Shaping a small helical binder for a DUF86 protein

How does a small protein grip a surface where oily side chains lie among charged ones? Burying the oily groups is favorable, but each charge taken out of water needs a partner. That was the problem posed by a largely helical site on a bacterial DUF86 domain-containing protein. Every structure and binding outcome described here was computed, and none was measured.

The target had this sequence: MNNRDRTVVGKVLDEIAIAESLMQNEDLASFLEDEKLKRAVCMTVINIGELVKNLTESFRLIHAQVPWKAIAGFRDIAAHKYQTLRMEDVYATVSDDFPSLRTMLEAILENE

The binder, 81 residues long, began as: MTKEEYIALLKEVLAILKDAKAEKARGGKVDPLGEEILAYAPWAIMYIEYLLEEELYDPDDSEWVGYLQGIRSIARRRAAQ

The predicted pose of the binder on its target:
Amino acid sequence: MNNRDRTVVGKVLDEIAIAESLMQNEDLASFLEDEKLKRAVCMTVINIGELVKNLTESFRLIHAQVPWKAIAGFRDIAAHKYQTLRMEDVYATVSDDFPSLRTMLEAILENE
Amino acid sequence: MTKEEYIALLKEVLAILKDAKAEKARGGKVDPLGEEILAYAPWAIMYIEYLLEEELYDPDDSEWVGYLQGIRSIARRRAAQ
């Protein structure tokens, strides 16, 4: 793994940790009622989408089980569809997908 | 692949992902192939819906097409067991 891909993976893991910390002790109902929390969490998801665009093609192909295109696509959705972006989907992304992504990225860093 | 084949693939995979998510929500238990499908959602659900709504079709994006075909392959194996 080259140093650029390692740096990007580390930054993605940092963003995941921030999002998980923000969501600590929150459920869907409390998330939907907190305008500051929604914006902060949405920003972490957008940042992850931007970061994965910087990964090399060879790295993405080696780890094709990760939905890199869809992860990067969240940033594009936020840029064009933010007014209609459903915060239930943002909540589901953080609660359901981030733990799996974290595990995959941690395993990648351990096996280099 | 043709544009029509690509659109059909997007719609098919979207249905597969949504069905697996609904199944998990109803009972909480899914078989290992179902869990493999769920690993792709909701990242893929939101992006596929975006592509279909905005009509942003790129049937020559072989990495993305391969990803979608992989999901469909898992679902077909699951249905056959």

Each step changed the parent sequence, meaning the best design so far. Changes were always in the binder, and the residues they contacted belong to the target.

The first step combined W43N and D61Y. W43, in the binder's second helix, lay against a hydrophobic target patch including I71, F74 and F98, while D61, in a loop, formed a salt bridge with K69. What this variant did to predicted binding was reduce it greatly. No reliable bound arrangement emerged. Losing the large ring was a plausible cause, but so was losing the charge pair.

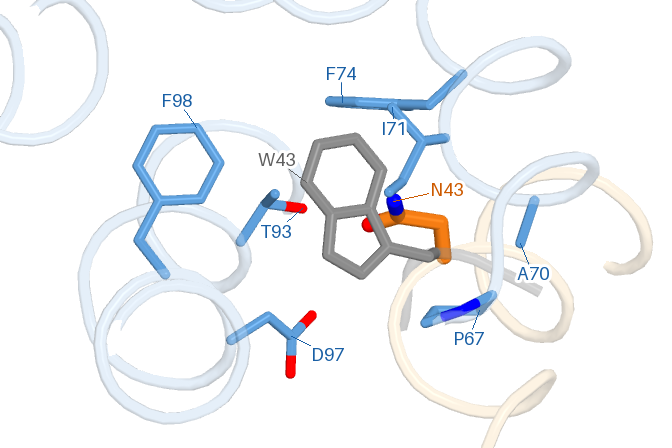
W43N, with the old side chain gray, the new one orange, and target residues including I71, F74 and F98 blue. These views use one predicted model apiece and draw its polar contacts as dashes; the text counts only contacts that most of the models share.

Next came Y50Q, replacing a second-helix tyrosine that rested on the target's I77 and K81. The computed verdict was a large loss. The binder could not be placed with confidence; glutamine probably lacked the broad surface needed to cover those side chains.

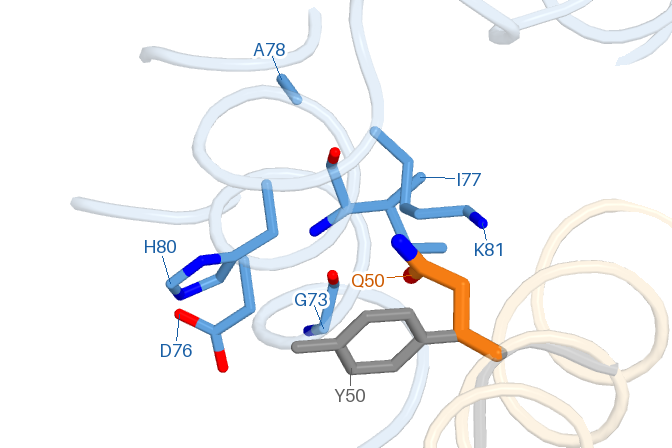
Y50Q laid onto the earlier design's pose, near target D76, I77 and K81.

E63D shortened a third-helix glutamate that paired with the target's R60 and touched L61. Basically, it pushed predicted binding downward. Aspartate kept L61 but lost R60 and sat near the target's E57, apparently trading attraction for repulsion.

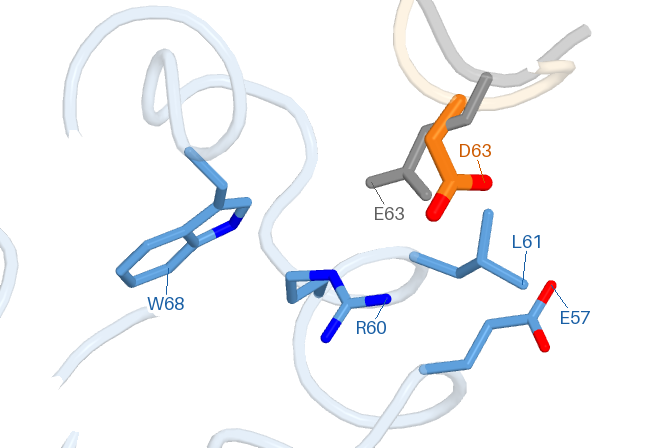
E63D beside target E57, R60 and L61.

E49L and W64Y came together. The second-helix glutamate only grazed the target's R86, and the third-helix tryptophan leaned on K69. For this variant, the modelled strength of binding shrank sharply. With no dependable complex to inspect, neither change could be singled out.

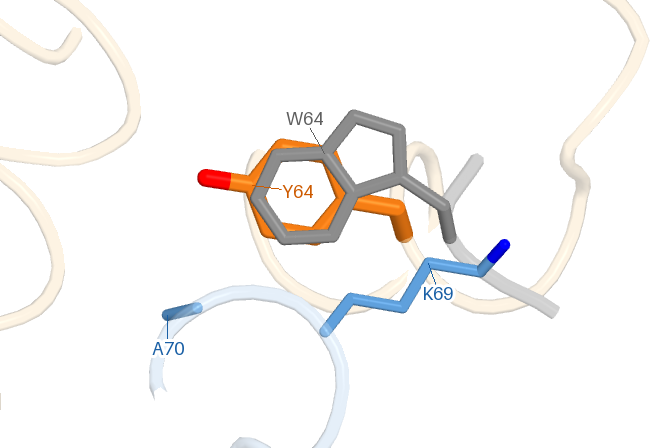
W64Y with target K69 and A70.

E53L and E54D altered two second-helix glutamates, both salt-bridged to the target's K81. Swapped into the parent sequence, they impaired predicted binding. The bound geometry became uncertain, perhaps because removing one acid and shortening the other left K81 poorly partnered.

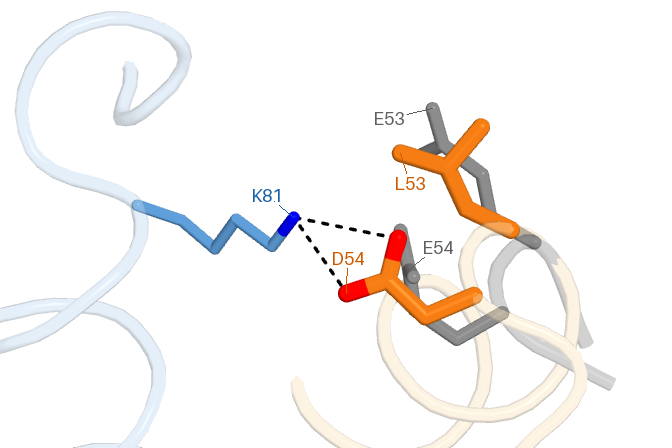
E53L and E54D around target K81.

Y50K returned to the tyrosine covering the target's I77 and K81. Its effect on expected binding was a steep reduction, again without a convincing complex. Lysine may have repelled K81, but the glutamine result suggested a shared cause, the missing ring.

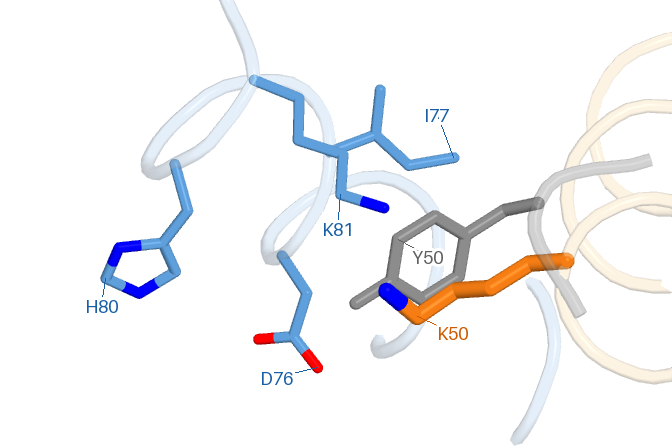
Y50K near target D76, I77, H80 and K81.

G27E, in the first helix, was paired with P32A, in the second. Neither original residue touched the target steadily. The computed verdict was a large gain, and both changes entered the parent sequence. The new residues made no steady contact either, but binder Y40 now met the target's V66, P67 and S100, while binder W43 left V45, A70 and F74. Glycine and proline often disfavor helices, so replacing them may have adjusted the fold.

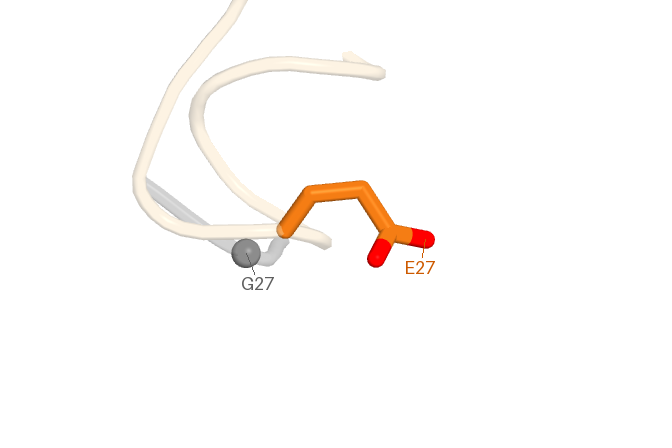
G27E, with no target residue close enough to draw.

M46I was then combined with E63D. The second-helix methionine touched the target's F74 and D89; the glutamate contacted R60 and L61, near E57. The pair pushed predicted binding far downward. Isoleucine kept methionine's partners, but aspartate lost R60 and L61 while staying near E57, and binder Y40 lost its new contacts. E63D had been unfavorable alone, leaving isoleucine's share unclear.

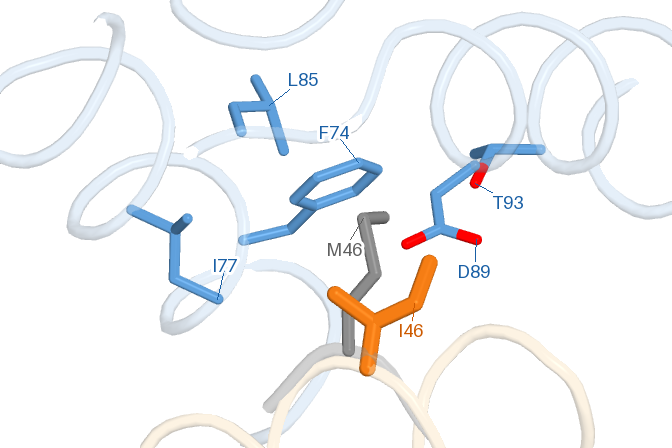
M46I among target F74, D89 and T93.

Y50W and Y67L replaced two tyrosines, one on the target's D76, I77 and K81, the other reaching from the third helix to Q65, V66 and P67. Modelled binding strength shrank greatly, and no trustworthy placement was found. Tryptophan may have been too bulky, leucine too small, or both.

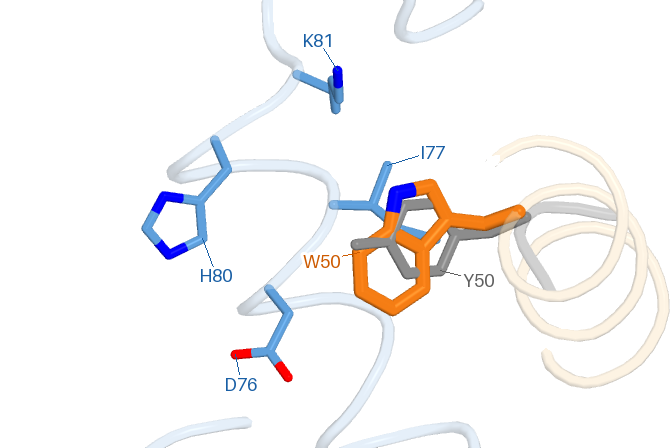
Y50W beside target D76, I77 and K81.

W43Y changed the ring that now lay among the target's I48, I71, T93, D97, F98 and L101. In the parent sequence, it did not appreciably alter predicted binding, and it was not kept. Tyrosine held most of those contacts and the backbone hydrogen bond to D97, exchanging I48 and L101 for V45 and A70. The patch seemed to accept either aromatic.

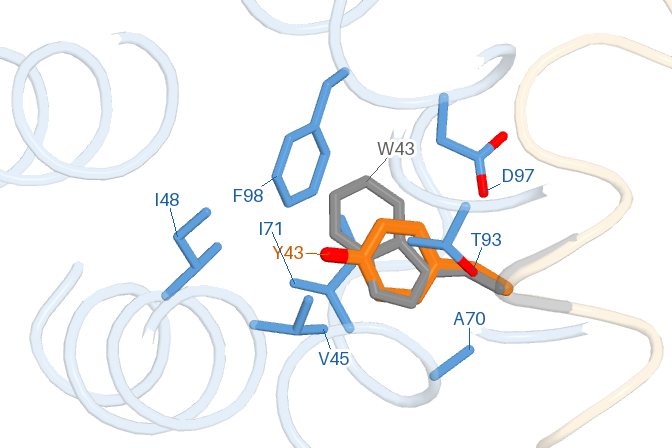
W43Y among target V45, A70, I71 and F98.

P42N replaced a second-helix proline that sat against the target's A92, T93 and D97. What it did to predicted binding was improve it, and it was carried forward. Asparagine kept that packing and added hydrogen bonds to D97 and the backbone of A92. Its own backbone also bonded to D97. Proline has no amide hydrogen to donate, so restoring one may have mattered.

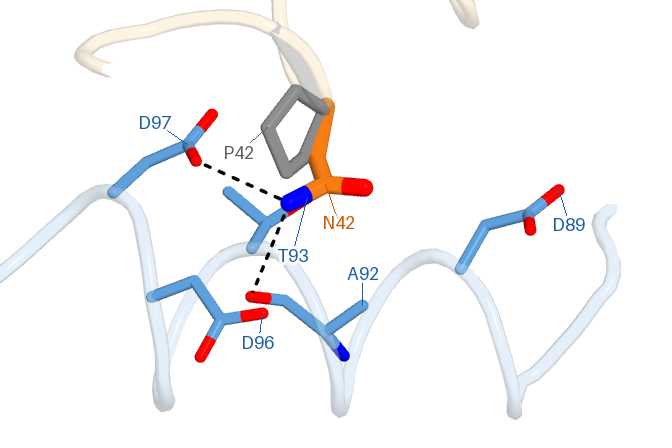
P42N with target A92, T93 and D97.

A44F enlarged a second-helix alanine that just brushed the target's A70. The computed verdict was a loss. Phenylalanine reached P67, but binder Y40 and Y67 both left the target's Q65, and binder E63 left L61. The added bulk probably displaced its neighbors.

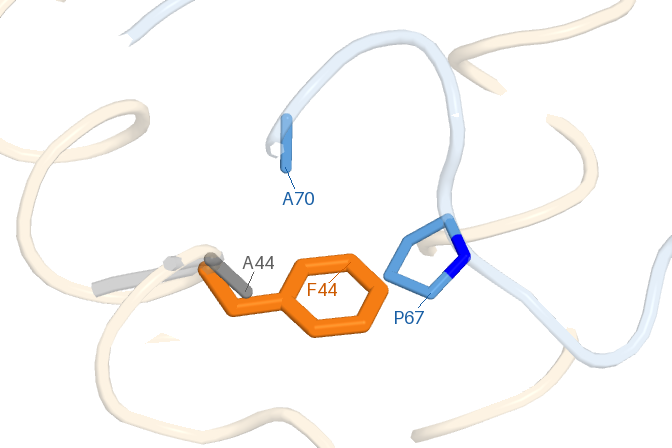
A44F near target P67 and A70.

Y40F and Y47W changed two second-helix rings. The first touched the target's Q65 through P67, S100 and L101; the second touched K69, A70 and G73. Basically, predicted binding went nowhere, and the parent sequence stood. Both kept their contacts, with tryptophan adding I77, so neither hydroxyl appeared essential.

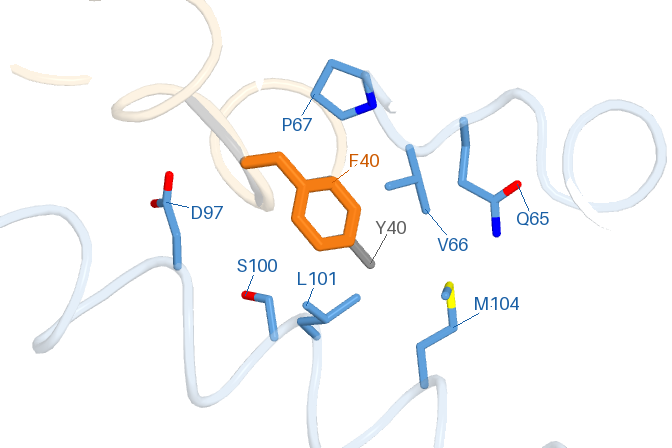
Y40F against target V66, P67, S100 and L101.

N42R replaced the asparagine hydrogen-bonded to the target's A92 and D97. The expected strength of binding shrank. Arginine formed salt bridges with D96 and D97, but the earlier hydrogen bonds vanished, and binder A39 and Y40 lost hold of the target's S100. The charge pairs apparently did not repay the disturbed fit.

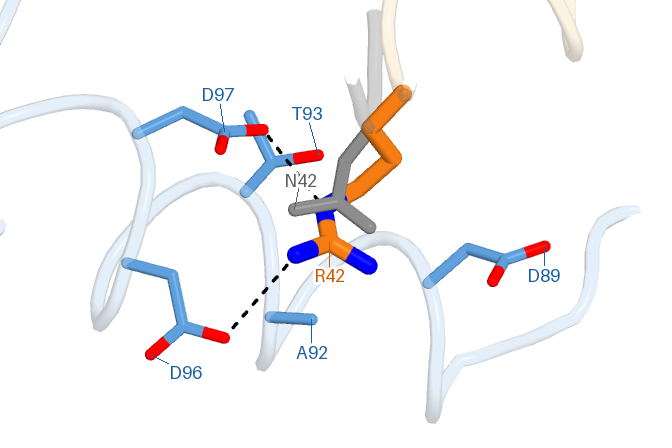
N42R beside target A92, D96 and D97.

N42D altered that same asparagine, while Y67I replaced the ring on the target's Q65 to P67 loop. Swapped in together, they severely impaired predicted binding, leaving no credible complex. An acid beside the target's D96 and D97 could have been repelled, though the lost ring could also have been responsible.

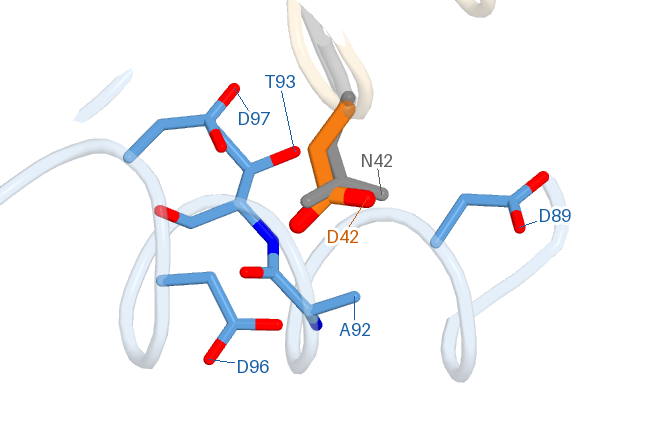
N42D laid onto the earlier design's pose, near target D96 and D97.

A32P restored the original proline, alongside S73E in the third helix. Neither position had a steady target partner. The effect on modelled binding was essentially nothing, and neither change was kept. Both positions still lacked steady contacts. This hinted that G27E had mattered more than P32A, although it was never tested alone.

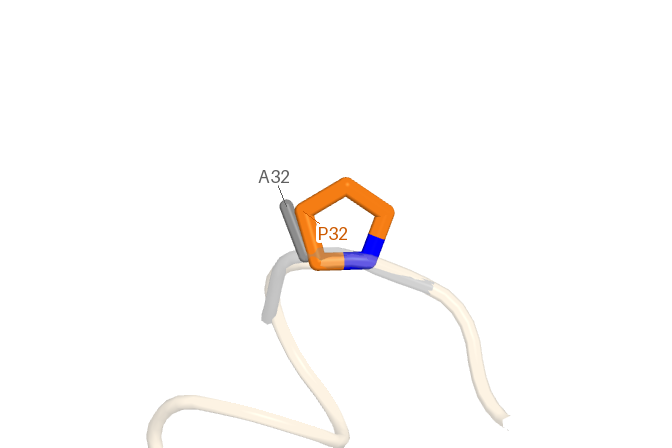
A32P, with no target residue near enough to show.

K21R changed a first-helix lysine that skimmed the target's A92. The computed verdict was neutral, so lysine stayed. Arginine gained a salt bridge with D89, perhaps too exposed to water to add much.

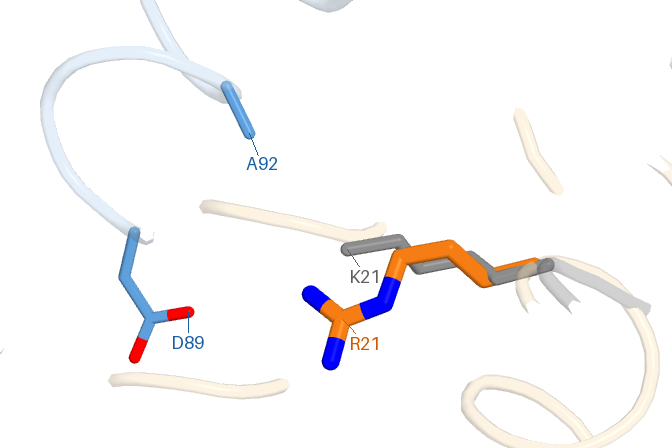
K21R with target D89 and A92.

N42Y put a ring in place of the asparagine bonded to the target's A92 and D97. It pushed predicted binding neither up nor down, and asparagine remained. Tyrosine lost the side-chain hydrogen bonds but kept the backbone bond to D97 and added packing on D96, while binder A41 gained a backbone bond to D97. These additions may have compensated.

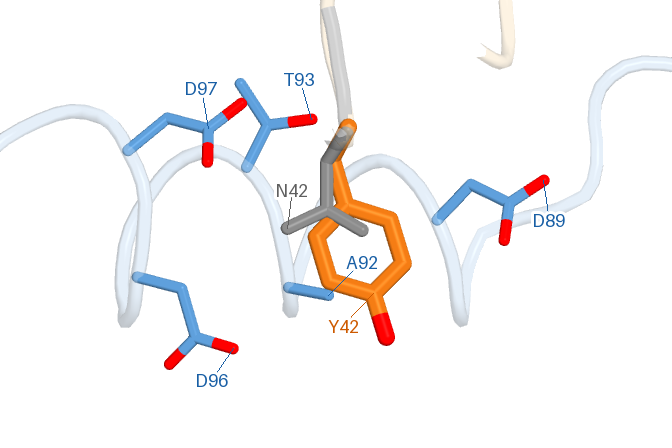
N42Y among target A92, T93, D96 and D97.

The best design therefore carried G27E, P32A and N42 from the P42N change. Its interface was confidently modelled, and it was predicted to bind far better than the start.

Its sequence was: MTKEEYIALLKEVLAILKDAKAEKAREGKVDALGEEILAYANWAIMYIEYLLEEELYDPDDSEWVGYLQGIRSIARRRAAQ

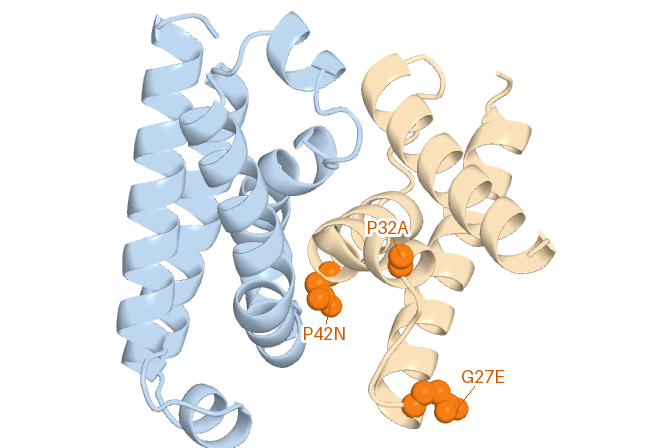
The final complex, with the target pale blue, the binder pale orange, and side chains that differ from the start as orange spheres.

So what did this target want? The predictions favored an aromatic face on the binder's second helix: tryptophan or tyrosine at 43 against the target's I71 and F98, tyrosine at 50 over I77 and K81, and rings at 40 and 47, where some variation was tolerated. Binder M46 covered the target's F74, while binder W64 and Y67 lay along its Q65 to A70 stretch, though none of these three was tested alone. At binder position 42, the favored asparagine and tyrosine shared a backbone hydrogen bond to the target's D97.

Around that core, the predictions favored keeping binder acids E54, D61 and E63 opposite the target's K81, K69 and R60, with glutamate's full reach at 63. Away from the interface, they favored the pairing of E27 and A32. They disfavored flexible polar residues at 50, a bulky ring at 44 and arginine at 42, where new salt bridges came at the expense of the surrounding fit.